# A helical minibinder against a winged helix DNA-binding protein

The target was a winged helix DNA-binding protein from an unclassified Amycolatopsis: MTADRTELNIDVAIFLRRAQLRKQLACEAALATIDLTLPQWGILHAASTQPDSSTHGLALLTGQSDQSAGAVVAGLEKRGLLDRFSAGGRAILHRLTEEGGRLVGQADRTVDEVMQQELGHFSDNDLKTLRRLLRRVVAP

The starting binder had 85 residues: MKEYSEPEDPDEREIAREQVLRLIKVIKRHIKKDPSRALWMVKFMAERTMYSWGRAALEGVEGIKDKREALRRILANAEEWLREH

Predicted structure:
Amino acid sequence: MTADRTELNIDVAIFLRRAQLRKQLACEAALATIDLTLPQWGILHAASTQPDSSTHGLALLTGQSDQSAGAVVAGLEKRGLLDRFSAGGRAILHRLTEEGGRLVGQADRTVDEVMQQELGHFSDNDLKTLRRLLRRVVAP
Amino acid sequence: MKEYSEPEDPDEREIAREQVLRLIKVIKRHIKKDPSRALWMVKFMAERTMYSWGRAALEGVEGIKDKREALRRILANAEEWLREH
Repeated sequence: MTADRTELNIDVAIFLRRAQLRKQLACEAALATIDLTLPQWGILHAASTQPDSSTHGLALLTGQSDQSAGAVVAGLEKRGLLDRFSAGGRAILHRLTEEGGRLVGQADRTVDEVMQQELGHFSDNDLKTLRRLLRRVVAP
Repeated sequence: MKEYSEPEDPDEREIAREQVLRLIKVIKRHIKKDPSRALWMVKFMAERTMYSWGRAALEGVEGIKDKREALRRILANAEEWLREH
């Protein structure tokens, strides 16, 4: 059965890559209409669900390097979509501005519309299963 | 009208509990020095979740004008939800 497991591992690796690329292309096109990149949306979304996160925390939540997350965060702060603050110590934390909250709400709806087109043929139970398995794949 | 659902399986319960724990942390961190921003953020979180804690957190908060009092109510509601789930 080793050959069967090898074939399955390769299939999973291939389909994960293809799924990511397909999602990236569709979401980037839609997000561009509201002046956002996919990494920017990822950081805004993470900040909306995990307020008061450090840059490292946001990097982990979005799967970006610390350098990439830092650059995205800096740009979002310059745009007035995130604020930084010091939390009773040496940690620098990030939070949404009200404008950031408005924009992430719009962006999430845009992404949801794309995902409904891409994944609308799945049942709710299948999507919940997929989410569960993907969470296990990306767990630290 | 916003509809919420109960988190029914272990994964959904973990997701919902993580959301509530973060909300509690936000309240405790900011209630003294920035209650207006904390109230805005926790209402924003409650409105975006699909899980019942969003409804529960805001129970009895409408009409409370003092922002710290509102946050204390939200905190109590959130802690109660955690004990029940």

The site centered on a target loop bearing Gln50, Pro51 and Asp52. Target strands contributed Phe85, Arg95 and Leu96, while target helices supplied Ser48, Asp108 and a basic patch around Arg131 and Arg135. All structures and changes in binding described here were computed, and none was measured. Each mutant was made from, and compared with, the best design so far, called the template.

## The central loop and its flanks

The first mutant had glycine in place of Glu14, tyrosine in place of Val26 and glycine in place of Arg29. Glu14 had paired with target Arg135, Val26 had touched target Pro51, and Arg29 had met target Asp52 and Phe85. The combination was predicted to be deleterious. Tyr26 reached target Pro51 and Asp52, but neither glycine held a contact, so lost salt bridges and more flexible helical turns probably outweighed any gain.

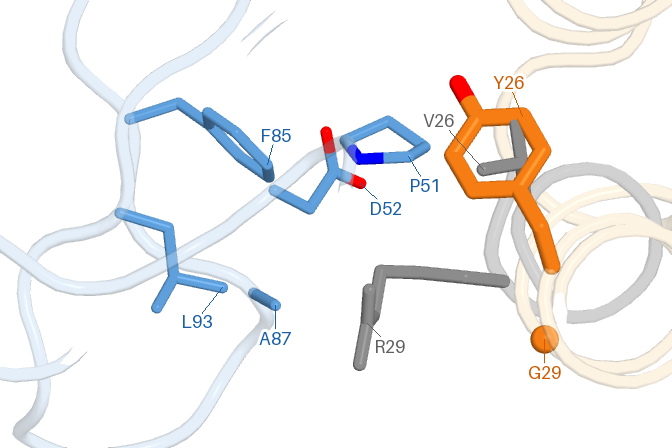
Glycine in place of Arg29 and tyrosine in place of Val26, with old side chains gray, new ones orange, and target residues including Pro51, Asp52 and Phe85 blue. Dashes in these pictures mark polar contacts in a single prediction; the text goes by what most predictions agree on, which may be fewer bonds.

Next came leucine in place of Arg37, tyrosine in place of Phe44 and alanine in place of Met45. Arg37 had engaged target Asp83, Arg95 and the Leu96 backbone, Phe44 had covered target Leu96 and Gly101, and Met45 had touched target Pro51. This mutant was far inferior by the score. It could not be placed reliably on the target, leaving no contacts to explain why.

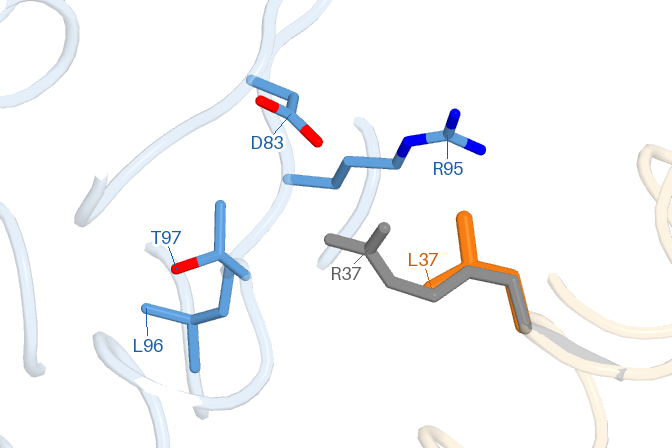
Leucine in place of Arg37, overlaid on the template's pose near target Asp83 and Arg95.

## The basic patch

Alanine in place of Asp11, tyrosine in place of Glu12 and methionine in place of Arg48 changed the partners of target Arg132, Lys128 with Arg131, and Asp108, respectively. The result was computed to be strongly unfavorable. Its binding geometry was uncertain, perhaps because so much charge pairing disappeared at once.

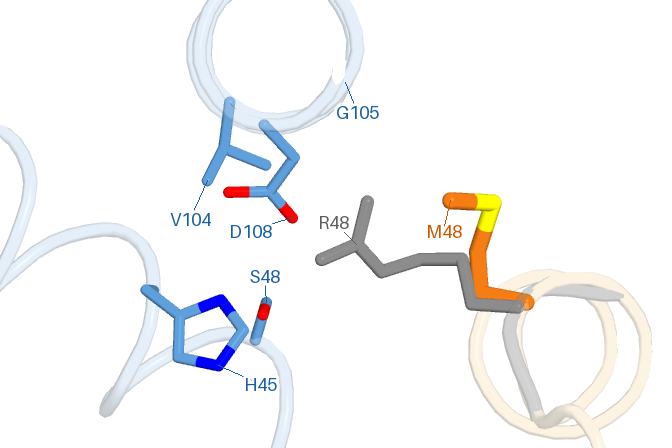
Methionine in place of Arg48, overlaid on the template's pose near target Ser48 and Asp108.

Another mutant combined threonine in place of Glu12, glutamate in place of Ile15 and isoleucine in place of Phe44. Glu12 and Ile15 had lain against the basic patch, and Phe44 against target Leu96. The swaps were predicted to be highly deleterious. No dependable complex emerged, though the poor helix propensity of threonine may have contributed.

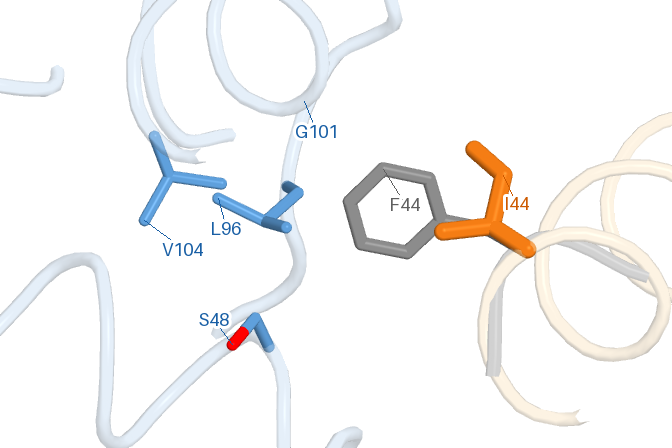
Isoleucine in place of Phe44, overlaid on the template's pose near target Leu96 and Gly101.

Lysine in place of Glu14 and methionine in place of Ile15 altered neighbors of target Arg135, while serine in place of Arg29 altered a partner of target Asp52. The score put this mutant far below the template. Its placement was unresolved, but a lysine facing the basic patch would plausibly have been repelled.

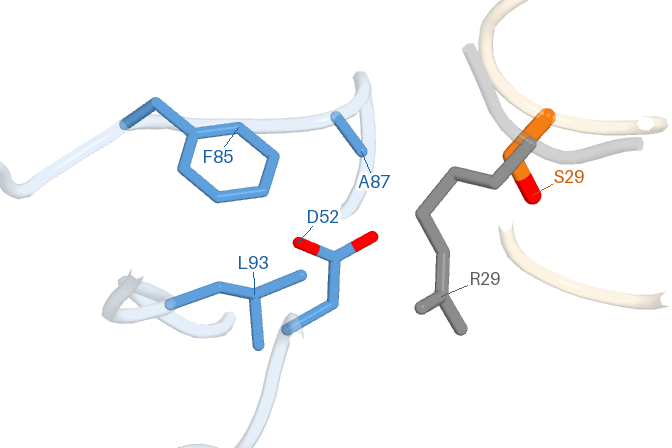
Serine in place of Arg29, near target Asp52 and Phe85.

## The span from target Arg95 to Asp108

Proline in place of Arg22 came with phenylalanine in place of Arg37 and lysine in place of Arg48. These arginines had bonded to target Gln50, Asp83 and Asp108, respectively. The set was computed to be very unfavorable. No convincing arrangement was found, possibly because proline, lacking a backbone hydrogen bond donor, disturbed the binder's first helix.

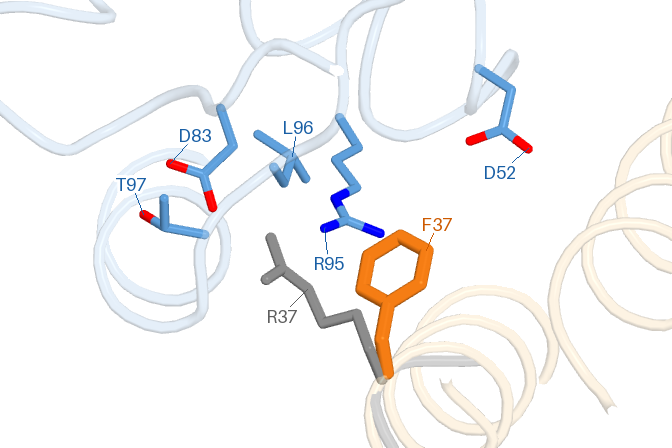
Phenylalanine in place of Arg37, overlaid on the template's pose near target Asp83 and Arg95.

Leucine in place of Arg37 and lysine in place of Arg48 revisited the partners of target Asp83 and Asp108, alongside glutamine in place of Met41, which had touched target Pro51. By the score, the mutant was greatly inferior. Without a trustworthy model of the complex, the loss could not be traced to a contact.

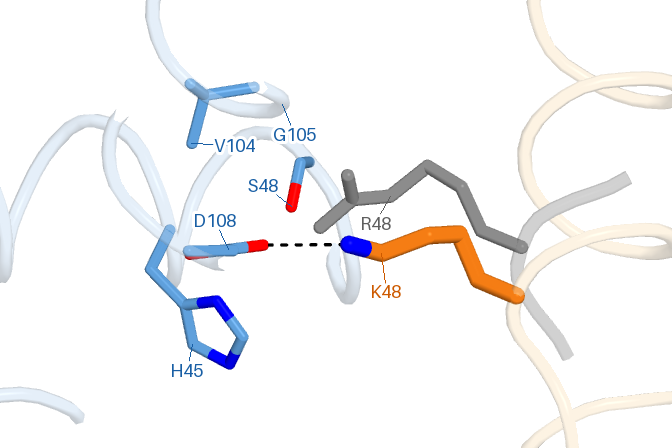
Lysine in place of Arg48, near target Ser48 and Asp108.

Glutamate in place of Val26, a neighbor of target Pro51, was then paired with lysine in place of Arg48, the partner of target Ser48 and Asp108. The pair was predicted to be severely deleterious. Its position on the target remained doubtful, although a charge beside the target's proline ring and Asp52 was a plausible liability.

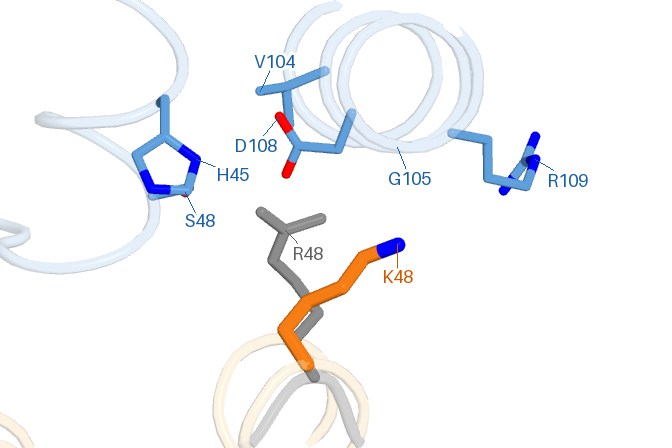
Lysine in place of Arg48, overlaid on the template's pose near target Ser48 and Asp108.

Tyrosine in place of Arg37 accompanied methionine in place of Phe44. The arginine had paired with target Asp83 while lying close to the like charge of target Arg95, and the phenylalanine had covered target Leu96 and Gly101. This mutant was computed to be favorable and became the template. Tyr37 rested against target Arg95 and hydrogen bonded to target Asp52, whereas Met44 only grazed the surface, and the binder's Asp11 and Glu14 lost their salt bridges. Relief of charge repulsion was a likely benefit, though neither swap was tested alone.

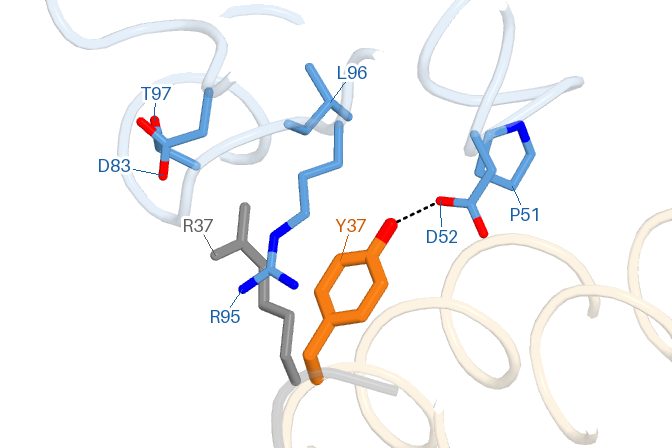
Tyrosine in place of Arg37, near target Asp52, Asp83 and Arg95.

## The charged edges

Tryptophan in place of Arg29 was combined with glutamine in place of Met41. Arg29 had contacted target Asp52, Phe85 and Ala87, and Met41 had touched target Pro51 and Leu96. The mutant proved far inferior by the score. Trp29 lay against target Ala87 and Leu93 with no salt bridge, while Gln41 kept only target Pro51. The added bulk apparently could not replace the lost charge pairing and packing.

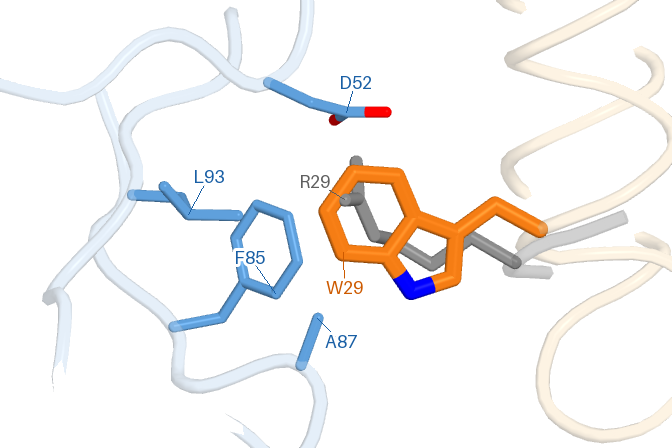
Tryptophan in place of Arg29, near target Asp52, Phe85, Ala87 and Leu93.

Phenylalanine in place of Tyr37, tyrosine in place of Met45 and threonine in place of Arg48 changed residues that had met target Asp52, Pro51 and Asp108, respectively. A strongly deleterious effect was predicted. No reliable complex was obtained, but the missing hydroxyl at position 37 and missing charge at 48 may both have mattered.

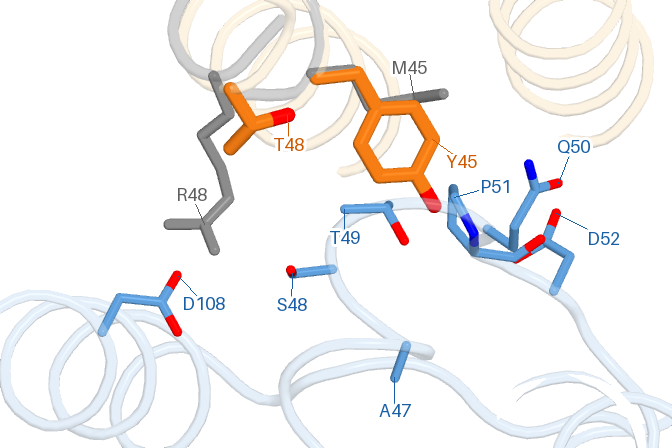
Threonine in place of Arg48 and tyrosine in place of Met45, overlaid on the template's pose near target Ser48, Pro51 and Asp108.

Glycine in place of Asp11, by then only brushing the basic patch, came with lysine in place of Arg48, which had bonded to target Ser48 and Asp108. The pair was predicted to be beneficial and was carried forward. Lys48 kept the salt bridge and lay against target Ser48 and Thr49. Elsewhere, the binder's Arg22 gained a hydrogen bond to the target Asp52 backbone, and its Met44 settled onto target Leu96. The earlier losses with Lys48 therefore probably reflected the accompanying swaps or the older template.

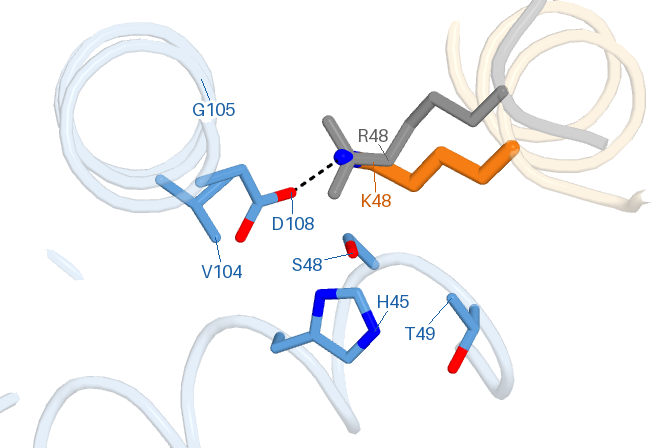
Lysine in place of Arg48, near target Ser48, Thr49 and Asp108.

The following mutant had aspartate in place of both Gly11 and Glu12, each in glancing contact with target Arg135, and glutamate in place of Met50, which had leaned on target Arg131. Superior by the score, it became the template. Asp12 formed a salt bridge with target Arg135 and Glu50 with target Arg131, while Asp11 held no steady contact. Better charge matching with the basic patch was the likely reason.

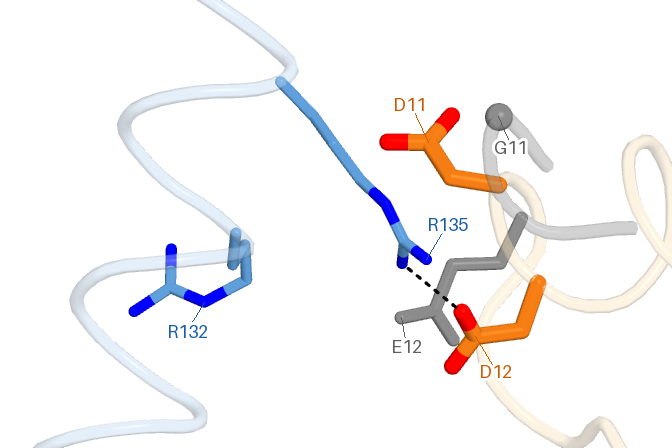
Aspartate in place of Glu12 and Gly11, near target Arg132 and Arg135.

## The binder's second helix over target Pro51 and Leu96

Arginine in place of Tyr37, phenylalanine in place of Met44 and arginine in place of Lys48 restored starting residues where the template had touched target Asp52, Leu96 and Asp108, respectively. The reversion was computed to be strongly unfavorable. Arg37 regained target Asp83 but gave up the bond to target Asp52 and again approached target Arg95, consistent with repulsion there, though its effect was not isolated.

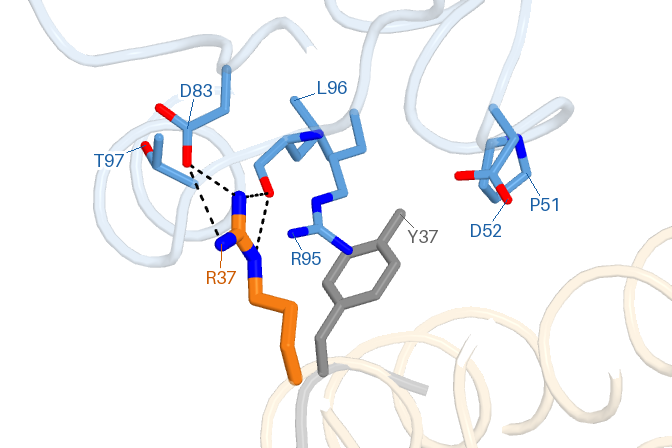
Arginine in place of Tyr37, near target Asp52, Asp83 and Arg95.

Tyrosine in place of Met41, which had touched target Pro51 and Leu96, was joined by arginine in place of Lys48, the partner of target Asp108. This mutant was much inferior by the score. Tyr41 bonded to the target Ser48 backbone but left target Leu96, the binder's Arg22 lost its bonds to the loop backbone, and its Asp12 changed partners. The bulky ring may have displaced the binder.

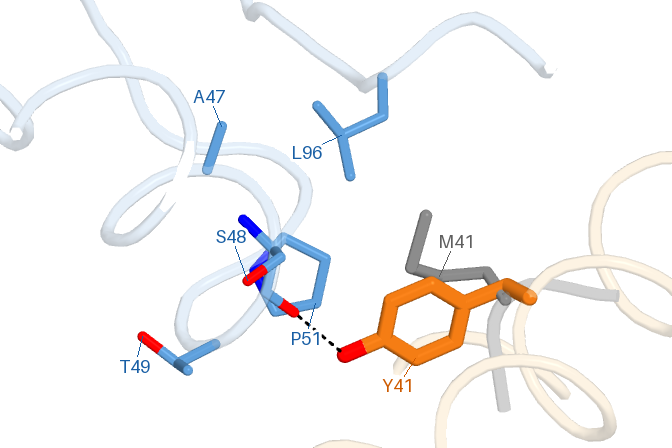
Tyrosine in place of Met41, near target Ser48, Pro51 and Leu96.

Threonine in place of Val26 and arginine in place of Met45 both changed residues resting on target Pro51. They were predicted to be deleterious together. Arg45 lay along target Thr49 and Pro51, but Thr26 made only faint contact, and the binder's Met41 and Met44 left target Leu96. Polar side chains seemed to loosen the nonpolar cluster.

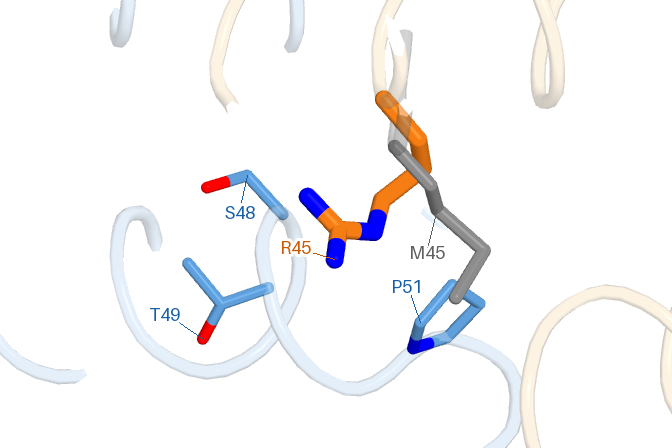
Arginine in place of Met45, near target Ser48, Thr49 and Pro51.

## The interface as a whole

The best design, far superior to the start by the score, carried Asp12, Tyr37, Met44, Lys48 and Glu50: MKEYSEPEDPDDREIAREQVLRLIKVIKRHIKKDPSYALWMVKMMAEKTEYSWGRAALEGVEGIKDKREALRRILANAEEWLREH

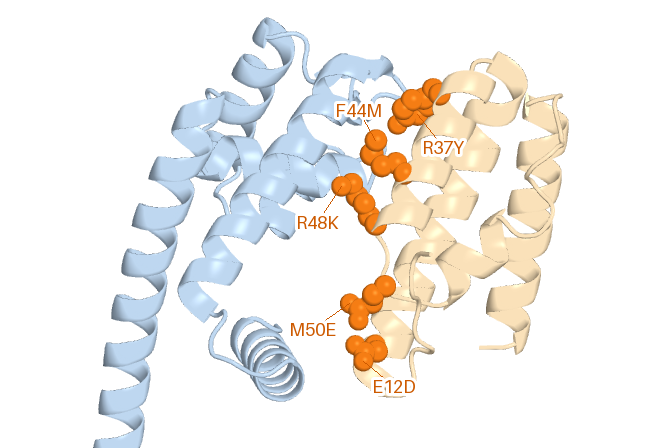
The final complex, with the target pale blue, the binder pale orange and side chains differing from the start as orange spheres.

The predictions favored a binder that surrounded target Pro51 and Leu96 with nonpolar side chains: valine at 26, methionines at 41, 44 and 45, and the unvaried Trp40. Polar groups held the target loop, with the binder's Arg22 bonding to its backbone and Arg29, His30 and Tyr37 converging on target Asp52. At the edges, the preferred binder offered complementary charges, with lysine at 48 for target Asp108 and acids at 12, 34 and 50 for target Arg135, Arg95 and Arg131.

The predictions disfavored positive charge at 37, polar or bulky replacements at 26, 41 and 45, loss of the charge at 29 or 48, and proline at 22. Because swaps always came in groups, each preference remained an inference from combinations.